Editing a minibinder against the RNA polymerase sigma factor SigV

The target was SigV from Planctomycetaceae, possibly a single domain of it: MDSQTLGELIDEYAQPLELYARQWSDDAADLVQTAFLKLLEEPTFPSNVKPWLYRVVRNLAFSSLRSTVRRRNREMRHFEQSENWFEHGVDSELDGEKATTVLLELDSRTREVIVAHLWGTLTFEEIAELTHSSSSTVHRRYQNGIQQLRKKLGLSCPTTE

The starting binder was: PLSEEEKLEIIEEKIKESGKPPTPEVIAEAMRELAREYGVESYANITDEEAWILYILLKHLLQ

Folding the sequences together gives this model.
Amino acid sequence: MDSQTLGELIDEYAQPLELYARQWSDDAADLVQTAFLKLLEEPTFPSNVKPWLYRVVRNLAFSSLRSTVRRRNREMRHFEQSENWFEHGVDSELDGEKATTVLLELDSRTREVIVAHLWGTLTFEEIAELTHSSSSTVHRRYQNGIQQLRKKLGLSCPTTE
Amino acid sequence: PLSEEEKLEIIEEKIKESGKPPTPEVIAEAMRELAREYGVESYANITDEEAWILYILLKHLLQ
């Protein structure tokens, strides 16, 4: 794979991959860089590079999450007070605060599907393979998630009287 | 190709140019205009609800 093709893939996918990985990792940008390095080392270029990149990033992010949790547990033994590293900050903007709250209220599997499909533009079949689910299960999670987001964000929409 | 940050900036500029509040319909039209002008096919047929949710997610997750 030449440098021009790599540059095009980075330009297209790096940011969506970082945003996807931020669900689990504070080092999302580094994980995404690692995924592109692994793509360069691949002996055969993947037939579907987008879902391949998402799988690699997902695996790196989950590994990073497990490592972070273990470090916090050891640090808790040495500290009298622990910090919540997974807490989303409260956005001072009303719409941003509501979006963060609604996202936290979604089941993590539903949230992953929303971000992967709506933002990452993965098909339901691609997400099903990524998450070891059926495409019908992924579609149901997406529709339920959209309905939850619409209901909760719609109740806070500027058109309230 | 446009970065996600560039897409968000263009969407917000189009909403501002419209002079309308950022309702789901206004956001969706801005995204569809971006799709037509820049070839962002994923936005071409976005629904009002999807556009609104995506816009809020973009603003939150790009921080």

All structures and outcomes here were computed, and none was checked by experiment.

1. The first mutant carried I53M/L61Y in the binder's third helix. I53 had rested against target L118, I146 and L149, while L61 had touched target L19 and W119 and made a backbone hydrogen bond to R22. Predicted binding was essentially unchanged, so the starting design remained the parent sequence, the best so far. M53 traded target I146 for L153, and Y61 packed against target R22 without the hydrogen bond, suggesting roughly even exchanges.

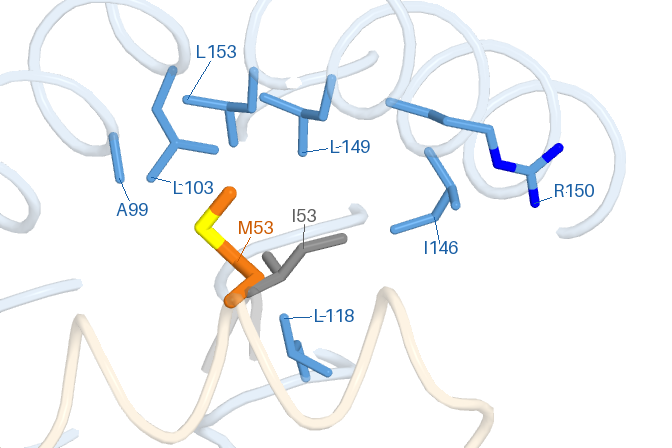
I53M, with the old side chain gray, the new one orange, and target residues including L118, I146, L149 and L153 blue. In every panel, a dashed line is a polar contact in that particular model; the text follows the consensus of the predictions, so the two can differ.

2. P1A/L57Q changed a terminal proline that grazed target D11 and a third-helix leucine that lay against target L103 and W119. The mutant ranked lower and was dropped. It could not be placed reliably on the target. A polar amide probably suited those hydrophobic neighbors poorly, although P1A may have contributed.

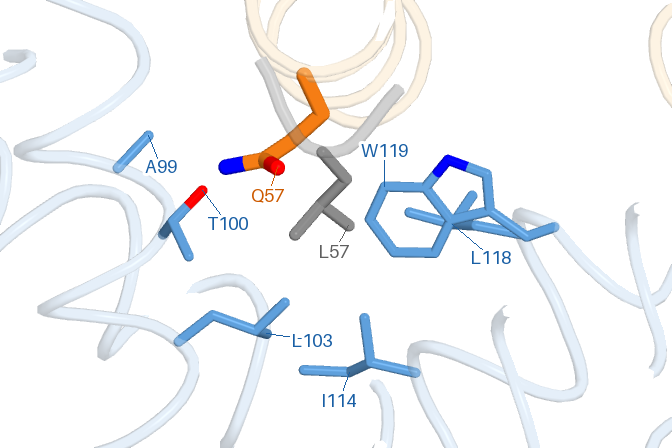
L57Q among target residues including L103, L118 and W119.

3. E4L/E49D replaced two binder glutamates. E4, in the first helix, had touched and hydrogen-bonded to target Q15 and W119; E49, in the third, had formed a salt bridge with target R150. The ranking hardly moved, and neither edit was kept. L4 lost the bond to target W119 but added contact with P16, perhaps in compensation, while the shorter D49 preserved the salt bridge.

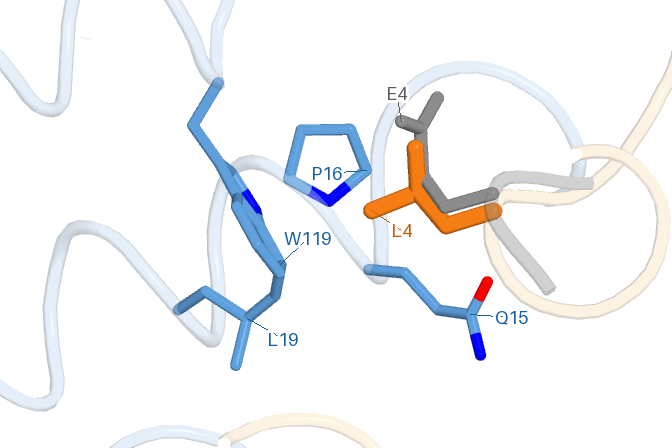
E4L beside target Q15, P16, L19 and W119.

4. P1R/E4I altered the proline near target D11 and the glutamate bonded to target Q15 and W119. The modelled interaction got weaker, and the parent sequence stayed. No dependable pose emerged. Since leucine had been tolerated at position 4, isoleucine's branching near the backbone or the new arginine seemed a likelier cause than loss of the acid.

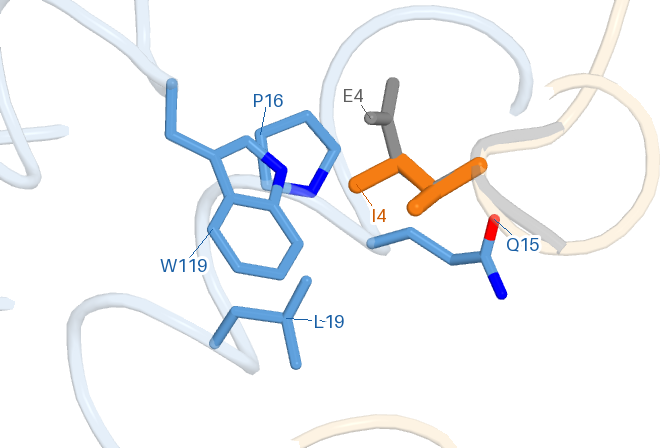
E4I laid onto the parent sequence's pose, near target Q15, P16 and W119.

5. L61F alone replaced the leucine that met target L19, R22 and W119. Predicted binding improved, and this mutant became the parent sequence. The binder shifted, with F61 lying against target E18, L19, R22 and W119. The broad ring probably covered this patch more fully, including the carbon stems of its charged residues. The earlier tyrosine might have been held back by its hydroxyl or by I53M.

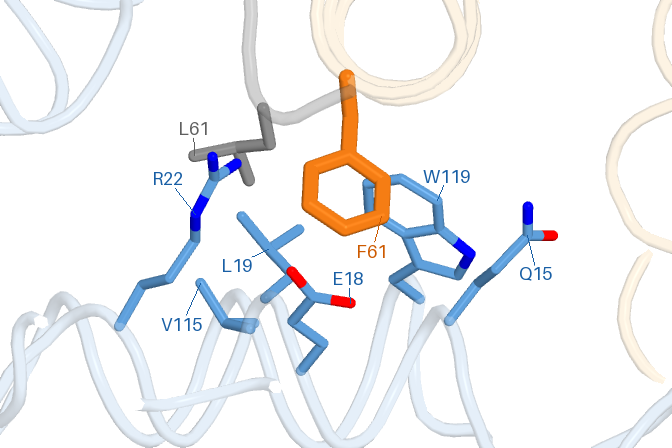
L61F with target residues including E18, L19, R22 and W119.

6. L8E/I56K introduced two charges. L8, in the first helix, had made no lasting target contact, whereas I56, in the third, had touched target A99. This mutant ranked far lower and was discarded. Its placement was uncertain, but lysine may have been costly to bury against the target, or glutamate may have disturbed the binder's own fold.

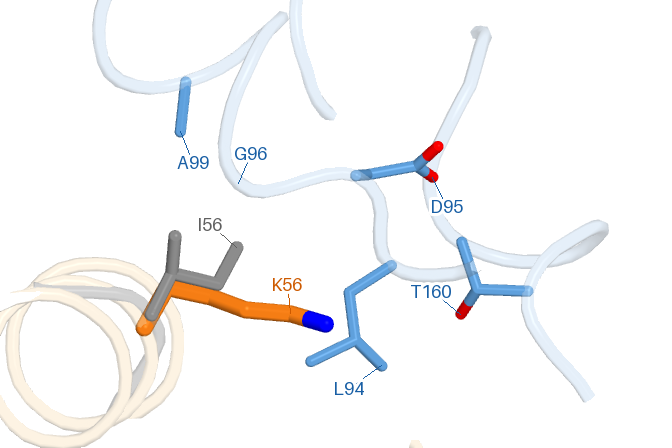
I56K laid onto the parent sequence's pose, near target D95, G96 and A99.

7. L54H/F61M changed a third-helix leucine touching target L118 and W119, together with the ring beside target E18, L19, R22 and W119. The pair was predicted to destabilize the complex greatly and was rejected. No trustworthy pose was found. Both a polar histidine and the loss of the ring could have eroded packing around target W119.

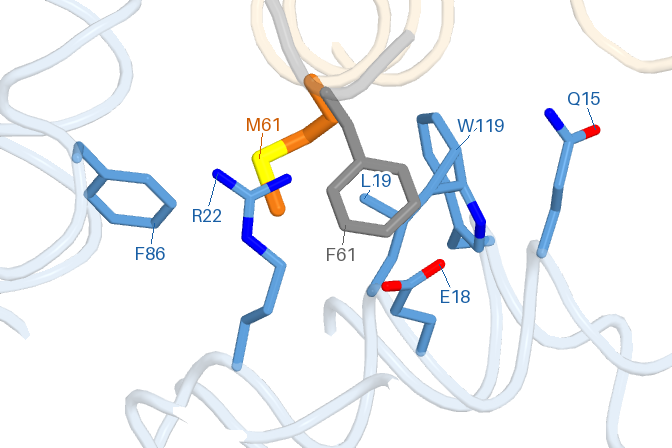
F61M near target E18, L19, R22 and W119.

8. E49L/E50L removed adjacent binder acids. E49 had paired with target R150, and E50 had contacted target L118 and Y142, hydrogen-bonding to the latter. Predicted binding was sharply reduced, so both glutamates stayed. The mutant's position was unresolved, but leucine side chains can form neither polar interaction, a plausible reason for the loss.

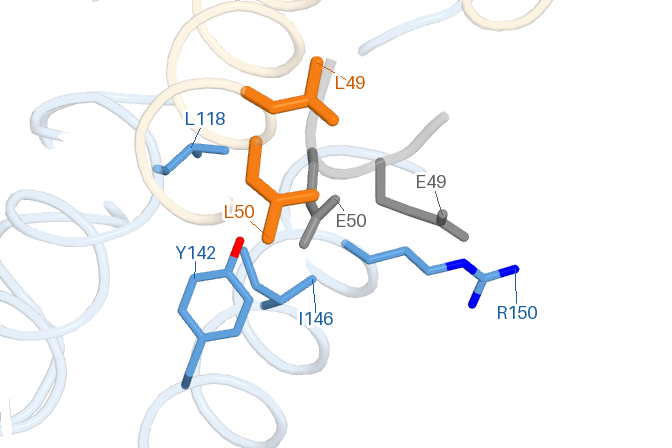
E49L/E50L laid onto the parent sequence's pose, with target L118, Y142, I146 and R150.

9. E50D shortened the acid that reached target L118 and Y142 by one carbon. The mutant was expected to be a much weaker binder and was set aside. D50 still hydrogen-bonded to target Y142 but no longer packed against it, and binder F61 lost contact with target R22. Charge alone was apparently insufficient: glutamate's length may have let both ends of the helix sit well.

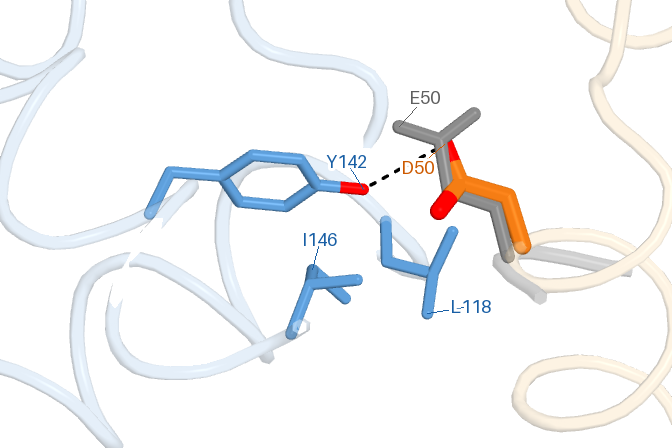
E50D beside target L118, Y142 and I146.

10. E4K reversed the charge of a residue that touched target Q15, P16 and W119 and hydrogen-bonded to that tryptophan. It ranked lower and was not retained. K4 kept the same neighbors and bonded to the backbone of target W119, so the contacts did not readily explain the decline.

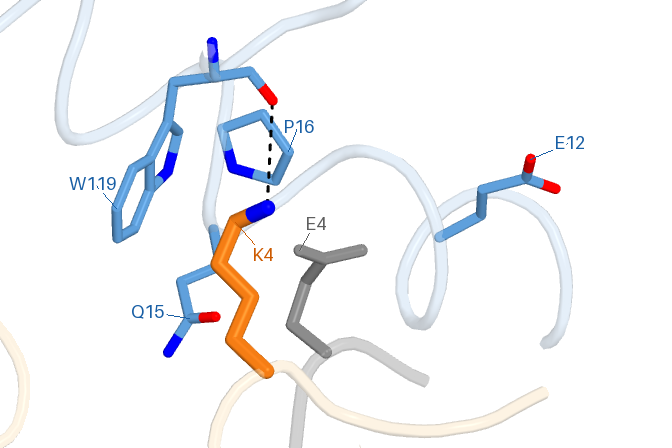
E4K with target E12, Q15, P16 and W119.

11. L57Y put an aromatic side chain where leucine had met target L103 and W119. The modelled interaction weakened, leaving the parent sequence in place. Y57 touched the same two residues, so the cause was unclear, though a rigid, hydroxyl-bearing ring may have fitted the space poorly.

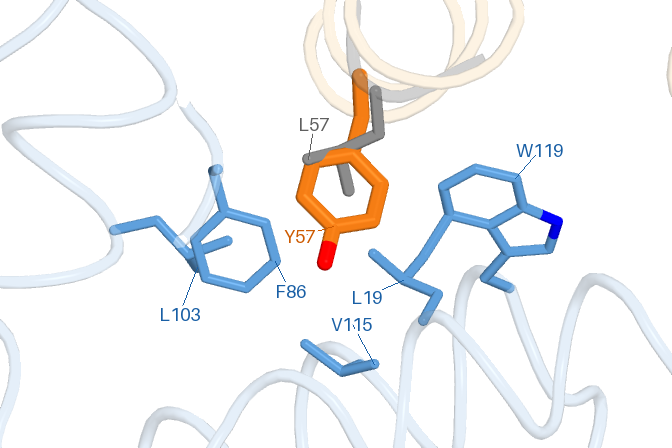
L57Y among target residues including L103, V115 and W119.

12. E49D/L58M changed the partner of target R150 and a third-helix leucine resting on target W119. This mutant ranked higher and became the parent sequence. D49 kept the salt bridge and M58 kept the tryptophan contact, leaving no obvious explanation. E49D had brought no gain alongside E4L, which hinted at a role for methionine, but neither edit was tested alone.

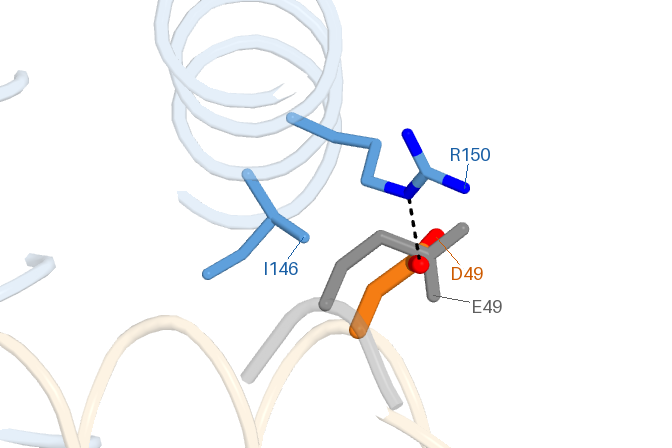
E49D beside target I146 and R150.

13. W52Y/L57M altered two third-helix residues: W52 had touched target L153 and C157, and L57 target L103 and W119. Together the edits were predicted to stabilize the complex, and both were carried forward. Y52 met target L153 and L155, M57 added target L118, and binder D49 also reached target L155. Flexible, nonpolar methionine may have fitted where glutamine and tyrosine had not, though its contribution could not be separated from that of Y52.

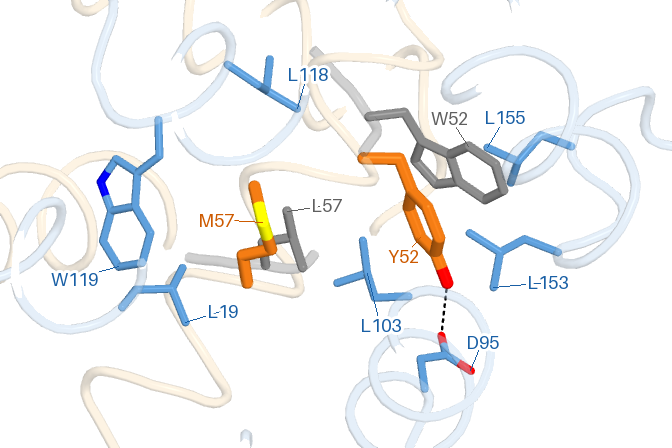
W52Y/L57M with target residues including L103, L118, W119, L153 and L155.

14. E50N/F61L neutralized the acid bonded to target Y142 and removed the ring that now touched target Q15, E18, L19, R22 and W119. Predicted binding fell steeply, and the edits were abandoned. The binder took a different pose, with N50 by target G96 and T100, and L61 by target I146, L149, R150 and L155. Changing two apparent anchors at once probably made the earlier arrangement unfavorable.

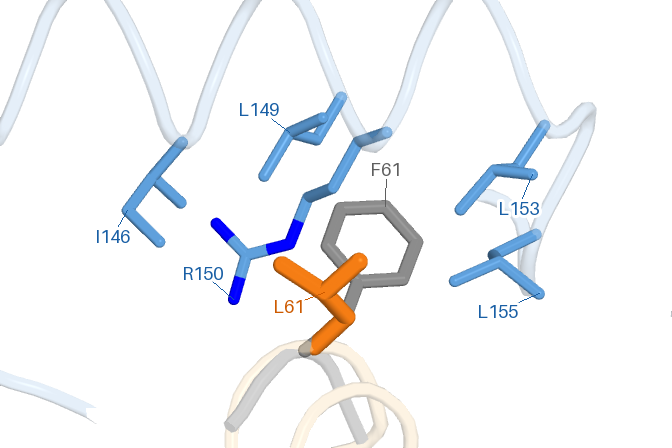
F61L, with the old binder laid onto the new pose, near target I146, L149, R150 and L155.

15. L2V/E5D changed a loop leucine that brushed target D11 and a first-helix glutamate hydrogen-bonded to target Q15. The mutant ranked about level with the parent sequence, which was retained. V2 had no stable partner and D5 only skimmed target Q15; binder K59 gained target L94, while binder D49 lost target L155. The E5 hydrogen bond thus seemed dispensable.

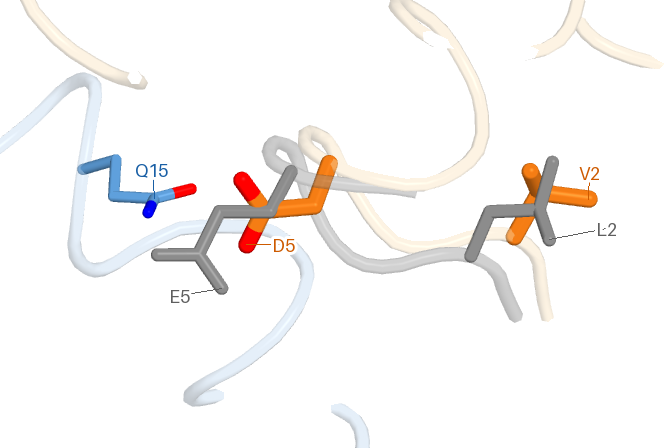
L2V/E5D with target Q15.

16. S3A/L54D replaced a loop serine in marginal contact with target D11 and the leucine against target L118 and W119. The modelled interaction became far weaker, and neither edit was kept. A3 made no steady contact, D54 scarcely reached target L118, and binder E4, M57 and F61 lost their packing against target W119, L118 and Q15, respectively. A charge facing this hydrophobic patch was the likely cause, consistent with the mutant containing L54H.

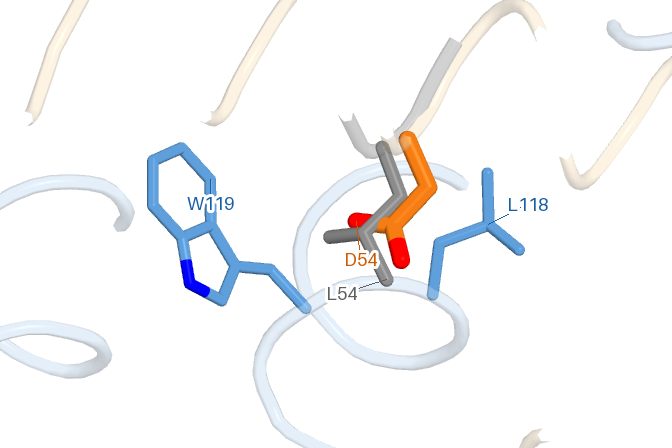
L54D beside target L118 and W119.

17. H60L replaced a third-helix histidine that lay against target loop residues F86 and H88. Predicted binding was about the same, so histidine stayed. L60 touched target G96 and T100 instead. Binder I53 gained target I146, binder M57 exchanged target L103 for L19, and binder D49 lost target L155, changes that apparently balanced out.

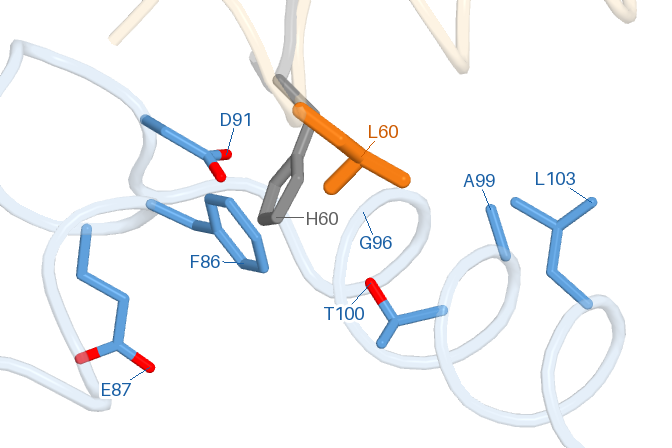
H60L among target residues including F86, G96 and T100.

The best design was mutant 13, which carried E49D/W52Y/L57M/L58M/L61F. It ranked far higher than the start and had a confidently predicted interface.

Its sequence was: PLSEEEKLEIIEEKIKESGKPPTPEVIAEAMRELAREYGVESYANITDDEAYILYIMMKHFLQ

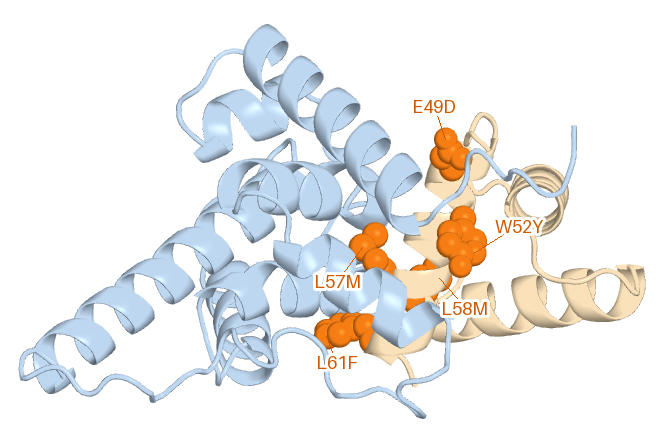
The final complex, with the target pale blue, the binder pale orange, and side chains that differ from the start as orange spheres.

Overall, the predictions favored a binder helix presenting nonpolar side chains to the surface around target L118 and W119: isoleucine at 53, leucine at 54 and 62, methionine at 57 and 58, and phenylalanine at 61, reaching toward target L19 and R22. Only L61F gave a gain by itself; the methionines, D49 and the Y52 beside target L153 and L155 arrived in paired edits. Around this core, the predictions favored glutamate at 50 for target Y142, either acid at 49 for target R150, and glutamate or leucine at 4. Binder positions 2, 5 and 60 tolerated the edits tried.

The predictions disfavored a shorter acid at 50, lysine at 4 and tyrosine at 57. Paired edits also argued, less directly, against polar or charged side chains at 54, 56 and 57, and against giving up the acids at 49 and 50 or the ring at 61.